# A nanobody against an HPF/RaiA family protein

The target is an HPF/RaiA family ribosome-associated protein from Myxococcia, possibly a single domain of it: MMMPVQMTFRHVPLKDETFTLIQDLSGQLGRTWRDITRCHVVVDREQRRRRRRGRYRVRVLMSVPGRRLVADRERDHVGGEEALRATVLDAFDAAARLLADDHDRRIAARGAGRRRQDEASPVRAVPIIPEQAPCAWP

The starting nanobody, numbered sequentially along its chain: QVQLQESGGGLVQPGGSLRLSCAASGTLVSLNTMGWYRQAPGKERELVASISSNGNIGYAESVEGRFTISRDNVKNTLYLQMNSLKPEDTAMYYCRDTNKDSWGQGTQVTVSS

Predicted starting complex, target first:
Amino acid sequence: MMMPVQMTFRHVPLKDETFTLIQDLSGQLGRTWRDITRCHVVVDREQRRRRRRGRYRVRVLMSVPGRRLVADRERDHVGGEEALRATVLDAFDAAARLLADDHDRRIAARGAGRRRQDEASPVRAVPIIPEQAPCAWP
Amino acid sequence: QVQLQESGGGLVQPGGSLRLSCAASGTLVSLNTMGWYRQAPGKERELVASISSNGNIGYAESVEGRFTISRDNVKNTLYLQMNSLKPEDTAMYYCRDTNKDSWGQGTQVTVSS
């Protein structure tokens, strides 16, 4: 069964093109990392008071056993749809790197010492982000 | 021929709830990306909720937390549960099968005191 994804579009219209892009990227991610149990993608266009122009921000919030991982990327929205697409790609590239680094740390911890395996690895990258990862998962 | 028929609209007070239904024939809601659009007078049609065949769901911020898209594959019907309705939700609501590029005729939702 493929990993289901919930998406939220804030200050950016929900469009079929972006929905489809995120669906494709999350599908690729879920095929590689089978232990992701939940995924929520927040697409936002933020206004910055020091910058006259807004920025696109994409957050990929992933639940894995014992932890939550968050990839978070921004770009100036100059270029419109291309900038949004690039921000989505950046965020999923970052998500893949977080999952790979997490996997490598788990492997290294096994090789280095068995006892510490009874304790969960230190939780990093904001395991609880109520504003960014609402518990609105069905 | 693909046919989509919306129902469940009506007049409701602010804070109220409605459930819209979209009965489909000639297509299977379980195999396609289905969406709910709305259009208020003088405004562009906007997509407010979408569900893919794999169960991926997207919401516009304006309705997130208040609206829930779902489907019943046995009845071949798409739903939009609309809670905490606001006057800004007043619009004609349309069901769309995105893969077939097919639209229903719409159901009116009016939220006023």

All structures and binding effects described here are computed estimates, untested by experiment.

## CDR2 and the target helix

The first variant, S52->D in the nanobody's CDR2, was predicted to bind more weakly than the starting design. S52 had rested against F19 and hydrogen-bonded to Q23, both on a target helix. With aspartate, the model found no reliable binding position, perhaps because a charge is costly to shelter beside an aromatic ring.

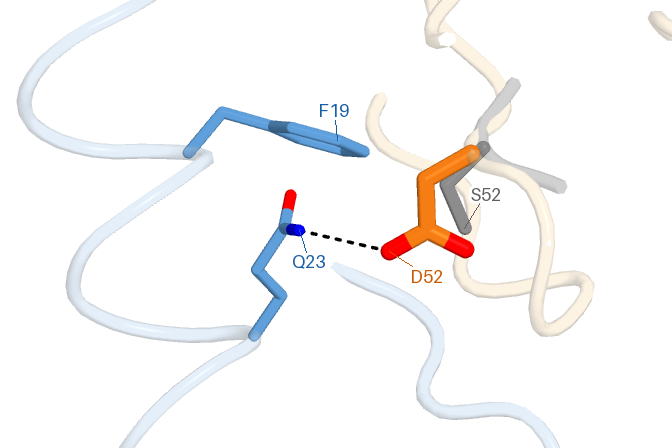
S52->D beside target F19 and Q23, with the old side chain in gray, the new one in orange and target residues in blue. Each close-up shows one of several predicted models, with close polar atoms joined by dashes; the text counts only contacts that most of the models share.

Pairing S52->F with R96->N in CDR3 was predicted to be very damaging. Phenylalanine cannot make serine's hydrogen bond to target Q23, and neutral asparagine cannot replace arginine's salt bridge to target D16. Either loss could explain why no convincing complex emerged.

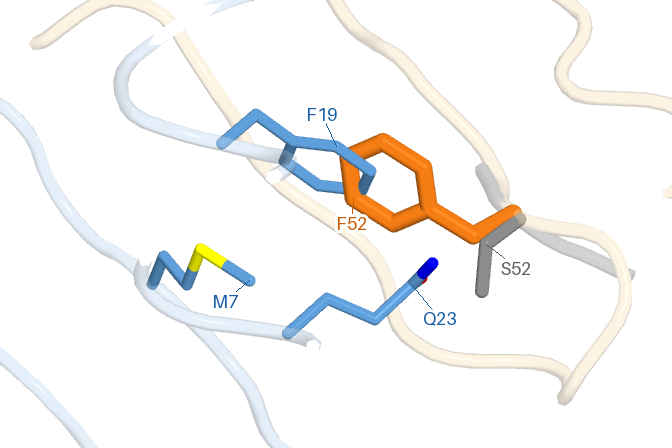
S52->F near target M7, F19 and Q23, with the variant laid onto the earlier design's pose.

## CDR2 along the target strand

With G58->L and Y59->F in CDR2, the nanobody was far less likely to bind, by the model. G58 had lain in light contact with target M7, L14 and F19, while the backbone of Y59 hydrogen-bonded to that of target M7 and F9. The variant could not be placed reliably, possibly because leucine needs room that glycine does not.

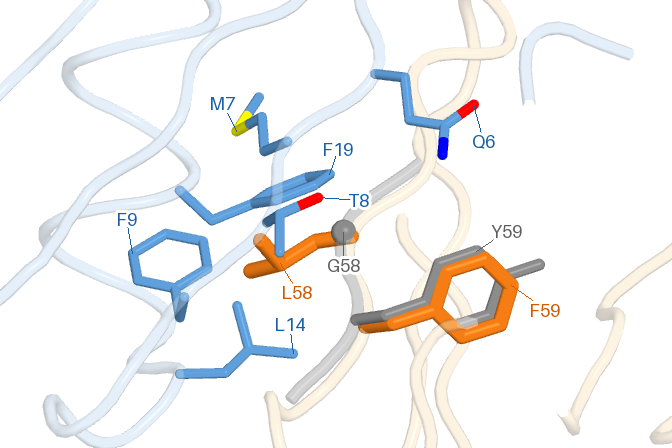
G58->L and Y59->F near target Q6, M7, T8, F9, L14 and F19, overlaid on the earlier pose.

The CDR2 combination S50->K, I57->F and G58->N was predicted to bind much more weakly. S50 had touched target F19, and I57 had paired its backbone with target V5 and M7, as neighboring strands do in a sheet. Every swap added bulk, so crowding may explain the lack of a dependable pose.

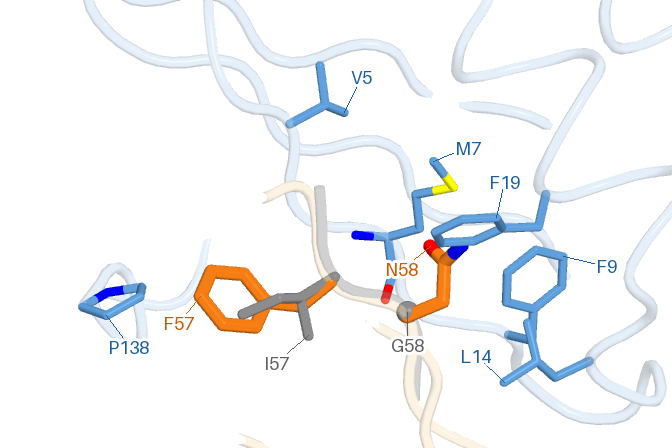
I57->F and G58->N near target V5, M7, F9, L14, F19 and P138, overlaid on the earlier pose.

Next came N54->A with I57->T in CDR2, which was predicted to bind more tightly and became the best design so far. A54 gave up asparagine's faint contact with target M2. T57 kept the backbone pairing with target V5 and M7, consistent with threonine's liking for strands. In the framework, E61 gained a salt bridge to target R10, although neither swap can be credited alone.

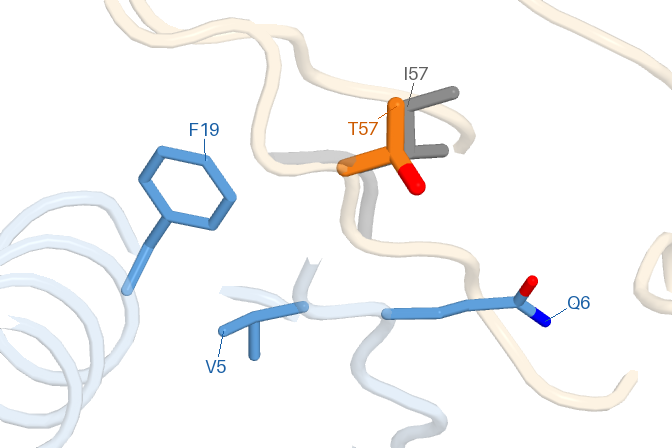
I57->T beside target V5, Q6 and F19.

On that background, N56->S in CDR2 was predicted to be advantageous and was carried forward. Like asparagine, serine lay against target V5 and hydrogen-bonded to its backbone, and it added a bond to target Q23 that the preceding design lacked. Nanobody Y37 gained a hydrogen bond to target D16, while L47 and S52 settled against target K15 and Q23, respectively. Meanwhile, Y59 lost contacts with target Q6 and F9, and E61 lost its salt bridge. The shorter side chain may have let the nanobody lean toward the helix.

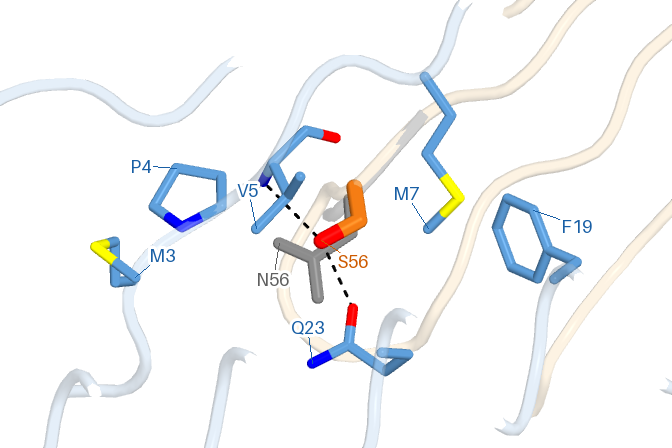
N56->S among target M3, P4, V5, M7, F19 and Q23.

## The loops around F19 and D16

Combining S52->D with the CDR3 swap T98->Q made binding much less likely, by the model. S52 had been nestled against target F19 and Q23, whereas T98 only grazed target D16. As with the earlier aspartate at 52, no trustworthy pose appeared, which casts suspicion on that swap without clearing the glutamine.

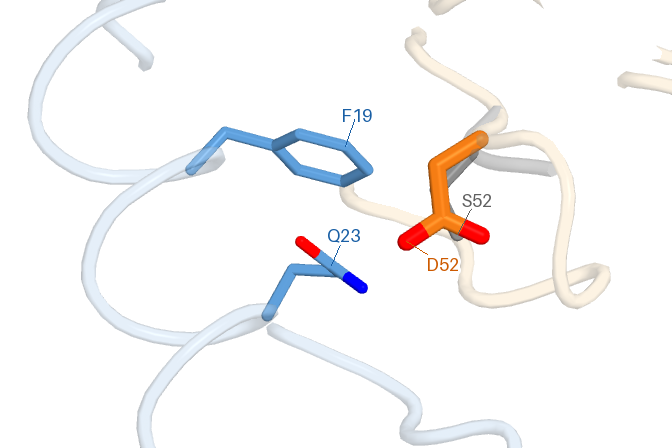
S52->D next to target F19 and Q23.

T33->M in CDR1, together with T57->N, was predicted to weaken binding. Methionine kept threonine's contact with target F19 and also reached target D16, while N57 preserved the strand pairing. Y59 regained its backbone bond to target F9, but the helix contacts recently gained by Y37, L47 and S52 disappeared. The longer methionine may have nudged the helix away.

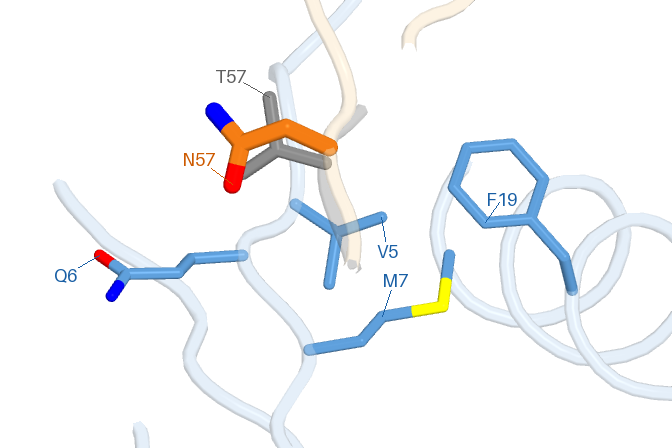
T57->N near target V5, Q6, M7 and F19, with the old binder laid onto the new pose.

## CDR2 and its surroundings

The CDR2 swaps G55->Q, G58->L and Y59->W were predicted to be severely damaging. The old residues touched the target only lightly, G55 at P4 and the other two around M7 and L14. The model could not settle on a complex, a reminder that light contact need not mean spare room.

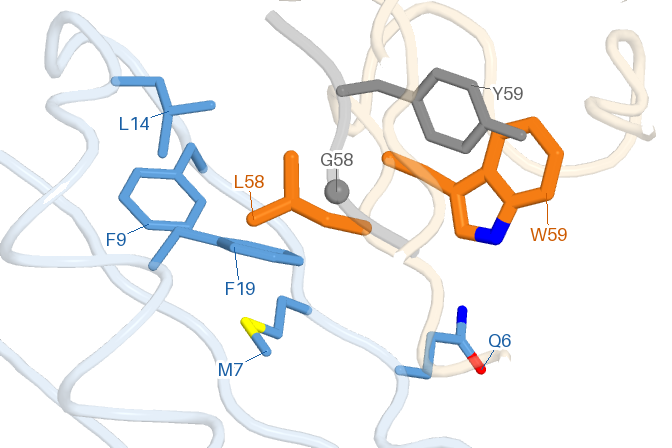
G58->L and Y59->W near target Q6, M7, F9, L14 and F19.

A variant with I51->L, S56->R and T57->F, all in CDR2, was far less likely to bind, by the model. I51 had merely brushed target F19, but S56 linked target V5 to Q23, and T57 paired with the strand. No reliable pose remained, plausibly because arginine overfilled the serine's place.

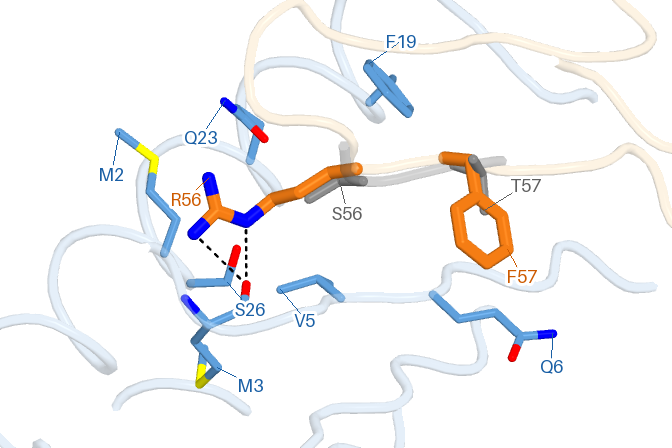
S56->R and T57->F near target M2, M3, V5, Q6, F19, Q23 and S26.

L31->K in CDR1, G55->D in CDR2 and N99->D in CDR3 were together predicted to bind much more tightly, giving a new best design so far. Positions 31 and 99 made no lasting target contact before or after, and D55 skimmed target P4 just as glycine had. The contacts do not explain the gain. Loop shape or overall charge might contribute.

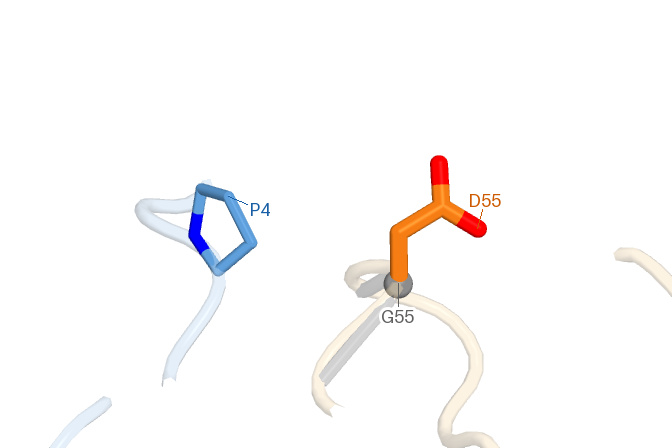
G55->D beside target P4.

Y59->F alone was predicted to be tolerated, with essentially no change, and Y59 stayed. Either ring made only glancing contact with target M7, F9 and L14, so the hydroxyl seems dispensable. This points to G58->L as the likelier problem in their earlier pairing, though the background differed.

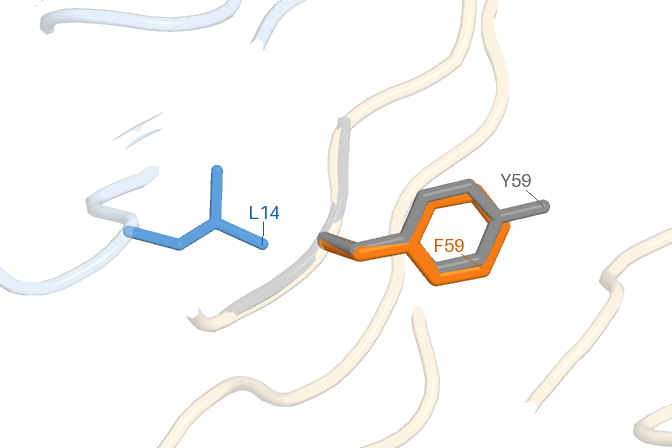
Y59->F beside target L14.

Restoring two starting residues with D55->G and S56->N was predicted to weaken binding greatly. G55 no longer touched target P4, while N56 matched serine's contacts with target V5 and Q23, so the Q23 bond alone cannot explain serine's earlier advantage. Y59 re-engaged the target strand, but Y37 lost its bond to target D16, and L47 let go of target K15 and D16. Again, a weaker prediction coincided with a looser hold near the helix.

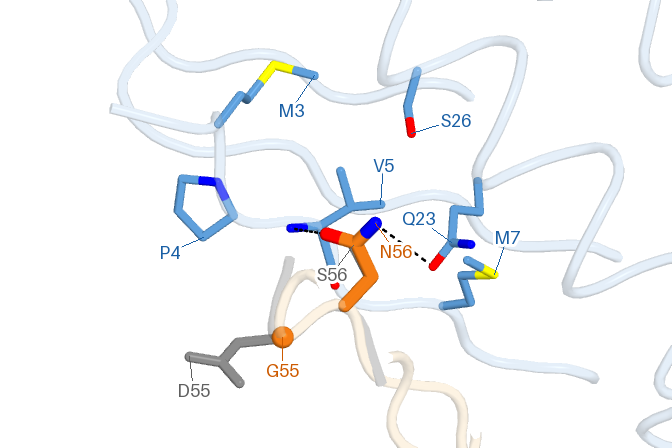
D55->G and S56->N near target M3, P4, V5, M7, Q23 and S26.

Exchanging neighbors through S56->T and T57->S was predicted to be highly damaging. T56 pressed against target V5 and F19 but lost serine's hydrogen bonds to target V5 and Q23. S57 kept its backbone pairing with target M7 but not V5. Threonine's extra methyl group may have turned the hydroxyl away from its partners.

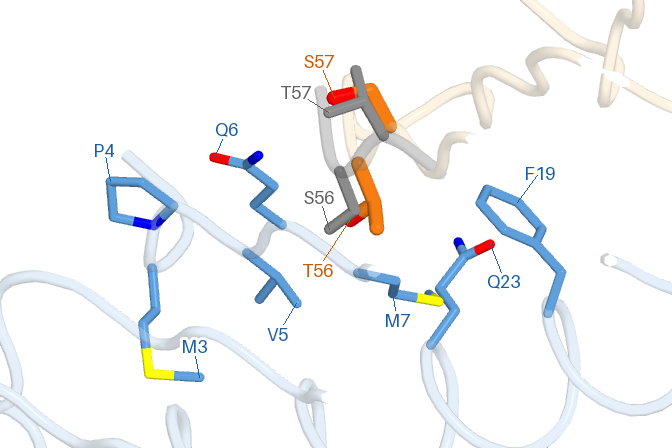
S56->T and T57->S among target M3, P4, V5, Q6, M7, F19 and Q23.

With I51->V and T57->L, the nanobody was about as likely to bind as before, by the model, and neither swap was kept. V51 brushed target F19 as isoleucine had, and L57 retained the pairing with target V5 and M7. Because those bonds use the backbone, position 57 seems to allow some choice of side chain.

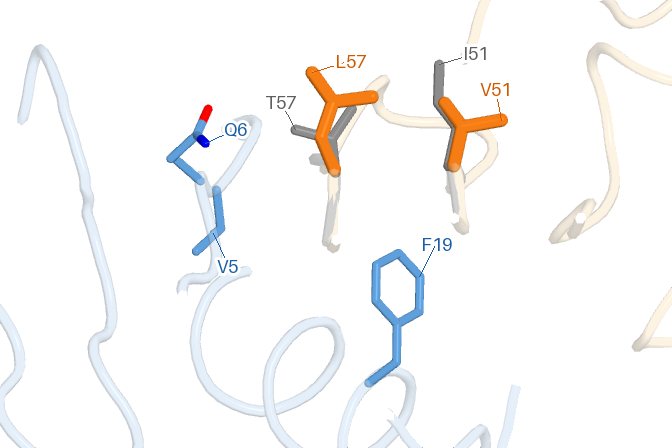
I51->V and T57->L near target V5, Q6 and F19.

## CDR2 and the CDR3 salt bridge

S56->K, G58->I and R96->E together were predicted to bind far more weakly. Bulky residues replaced the serine by target V5 and Q23 and the glycine by target M7, L14 and F19. Glutamate also put a negative charge where arginine had paired with the target's negative D16. Crowding, repulsion or both could account for the absence of a credible pose.

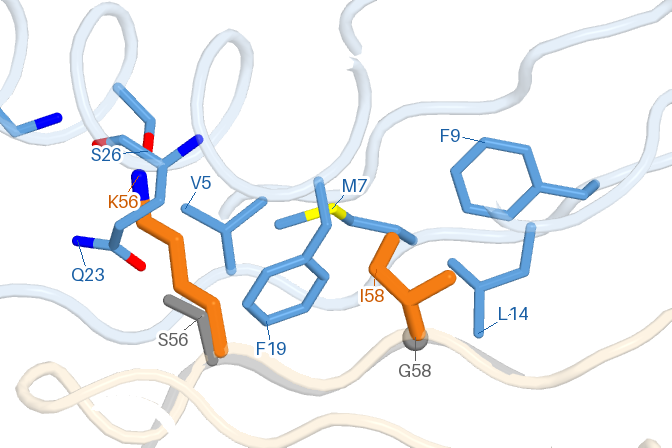
S56->K and G58->I near target V5, M7, F9, L14, F19, Q23, S26 and G27, overlaid on the earlier pose.

The model rated a variant with D55->P, T57->V and R96->Y much less likely to bind. P55 lightly touched target P4 and V5, and V57 kept the strand pairing while adding contact with target Q6. Y96, however, only grazed target D16. The missing salt bridge is a plausible cause, although proline also removed a charge and may have constrained the loop.

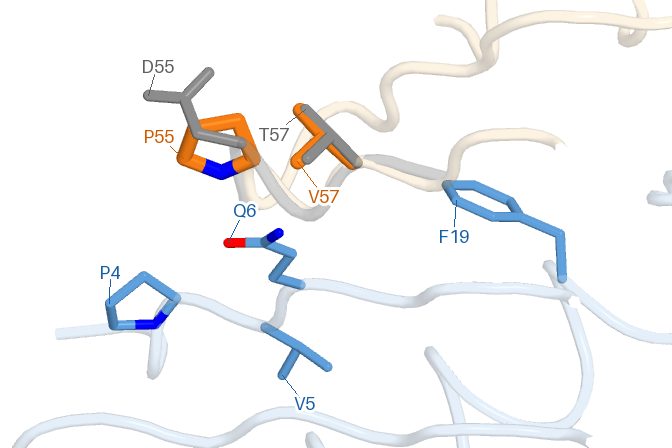
D55->P and T57->V near target P4, V5, Q6 and F19.

## Between strand and helix

Predicted binding was much weaker with S56->I, G58->V and Y59->F, and the complex could not be modeled with confidence. Isoleucine has no hydroxyl to offer target V5 or Q23, and valine adds a branched side chain near target M7, L14 and F19. Since Y59->F had been tolerated alone, the other swaps are the likelier causes.

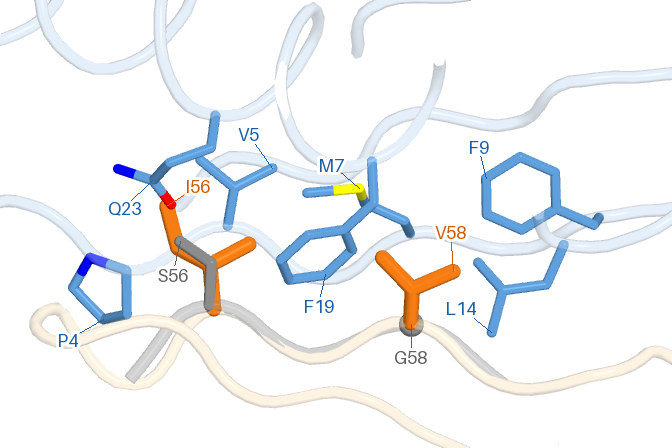
S56->I and G58->V near target P4, V5, M7, F9, L14, F19 and Q23, overlaid on the earlier pose.

## What this target wants from a binder

The best design overall carried L31->K, N54->A, G55->D, N56->S, I57->T and N99->D. Its interface was modeled with confidence, and it was predicted to bind much more tightly than the starting nanobody.

Its sequence: QVQLQESGGGLVQPGGSLRLSCAASGTLVSKNTMGWYRQAPGKERELVASISSADSTGYAESVEGRFTISRDNVKNTLYLQMNSLKPEDTAMYYCRDTDKDSWGQGTQVTVSS

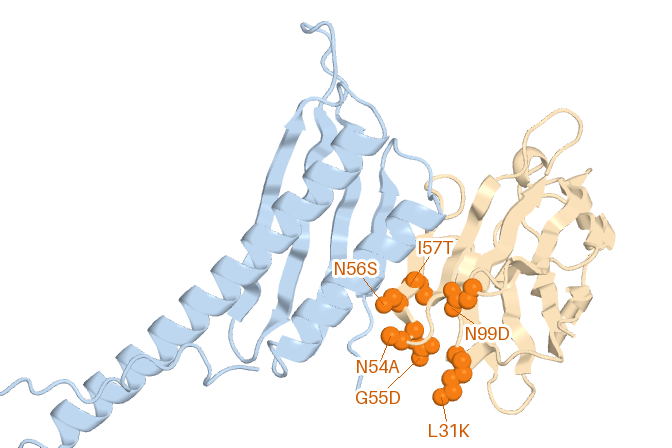
The final complex, with the target in pale blue, the nanobody in pale orange and side chains that differ from the start as orange spheres.

The predictions favor a binder that pairs with the target's strand while staying close to its helix. Nanobody position 57 supplies backbone bonds to target V5 and M7, with threonine or leucine both appearing suitable. Small polar side chains suit the neighboring sites: serine at 56 links target V5 and Q23, serine at 52 meets target F19 and Q23, and S50 and T33 also rest on F19.

Around target D16, the favored design keeps a positive R96, a hydrogen-bonding Y37 and a hydrophobic L47, which also covers target L14 and K15. The acidic framework residues E61 and E64 hold the target's T8, R10 and H11 region, though they were never varied. K31, D55 and D99 are favored as a set, for reasons the contacts leave open.

The predictions argue against aspartate at 52, bulk at 56, and replacing G58 or R96. Those last two were only changed alongside other swaps, so their importance is inferred, but every variant that altered either was predicted to bind much more weakly.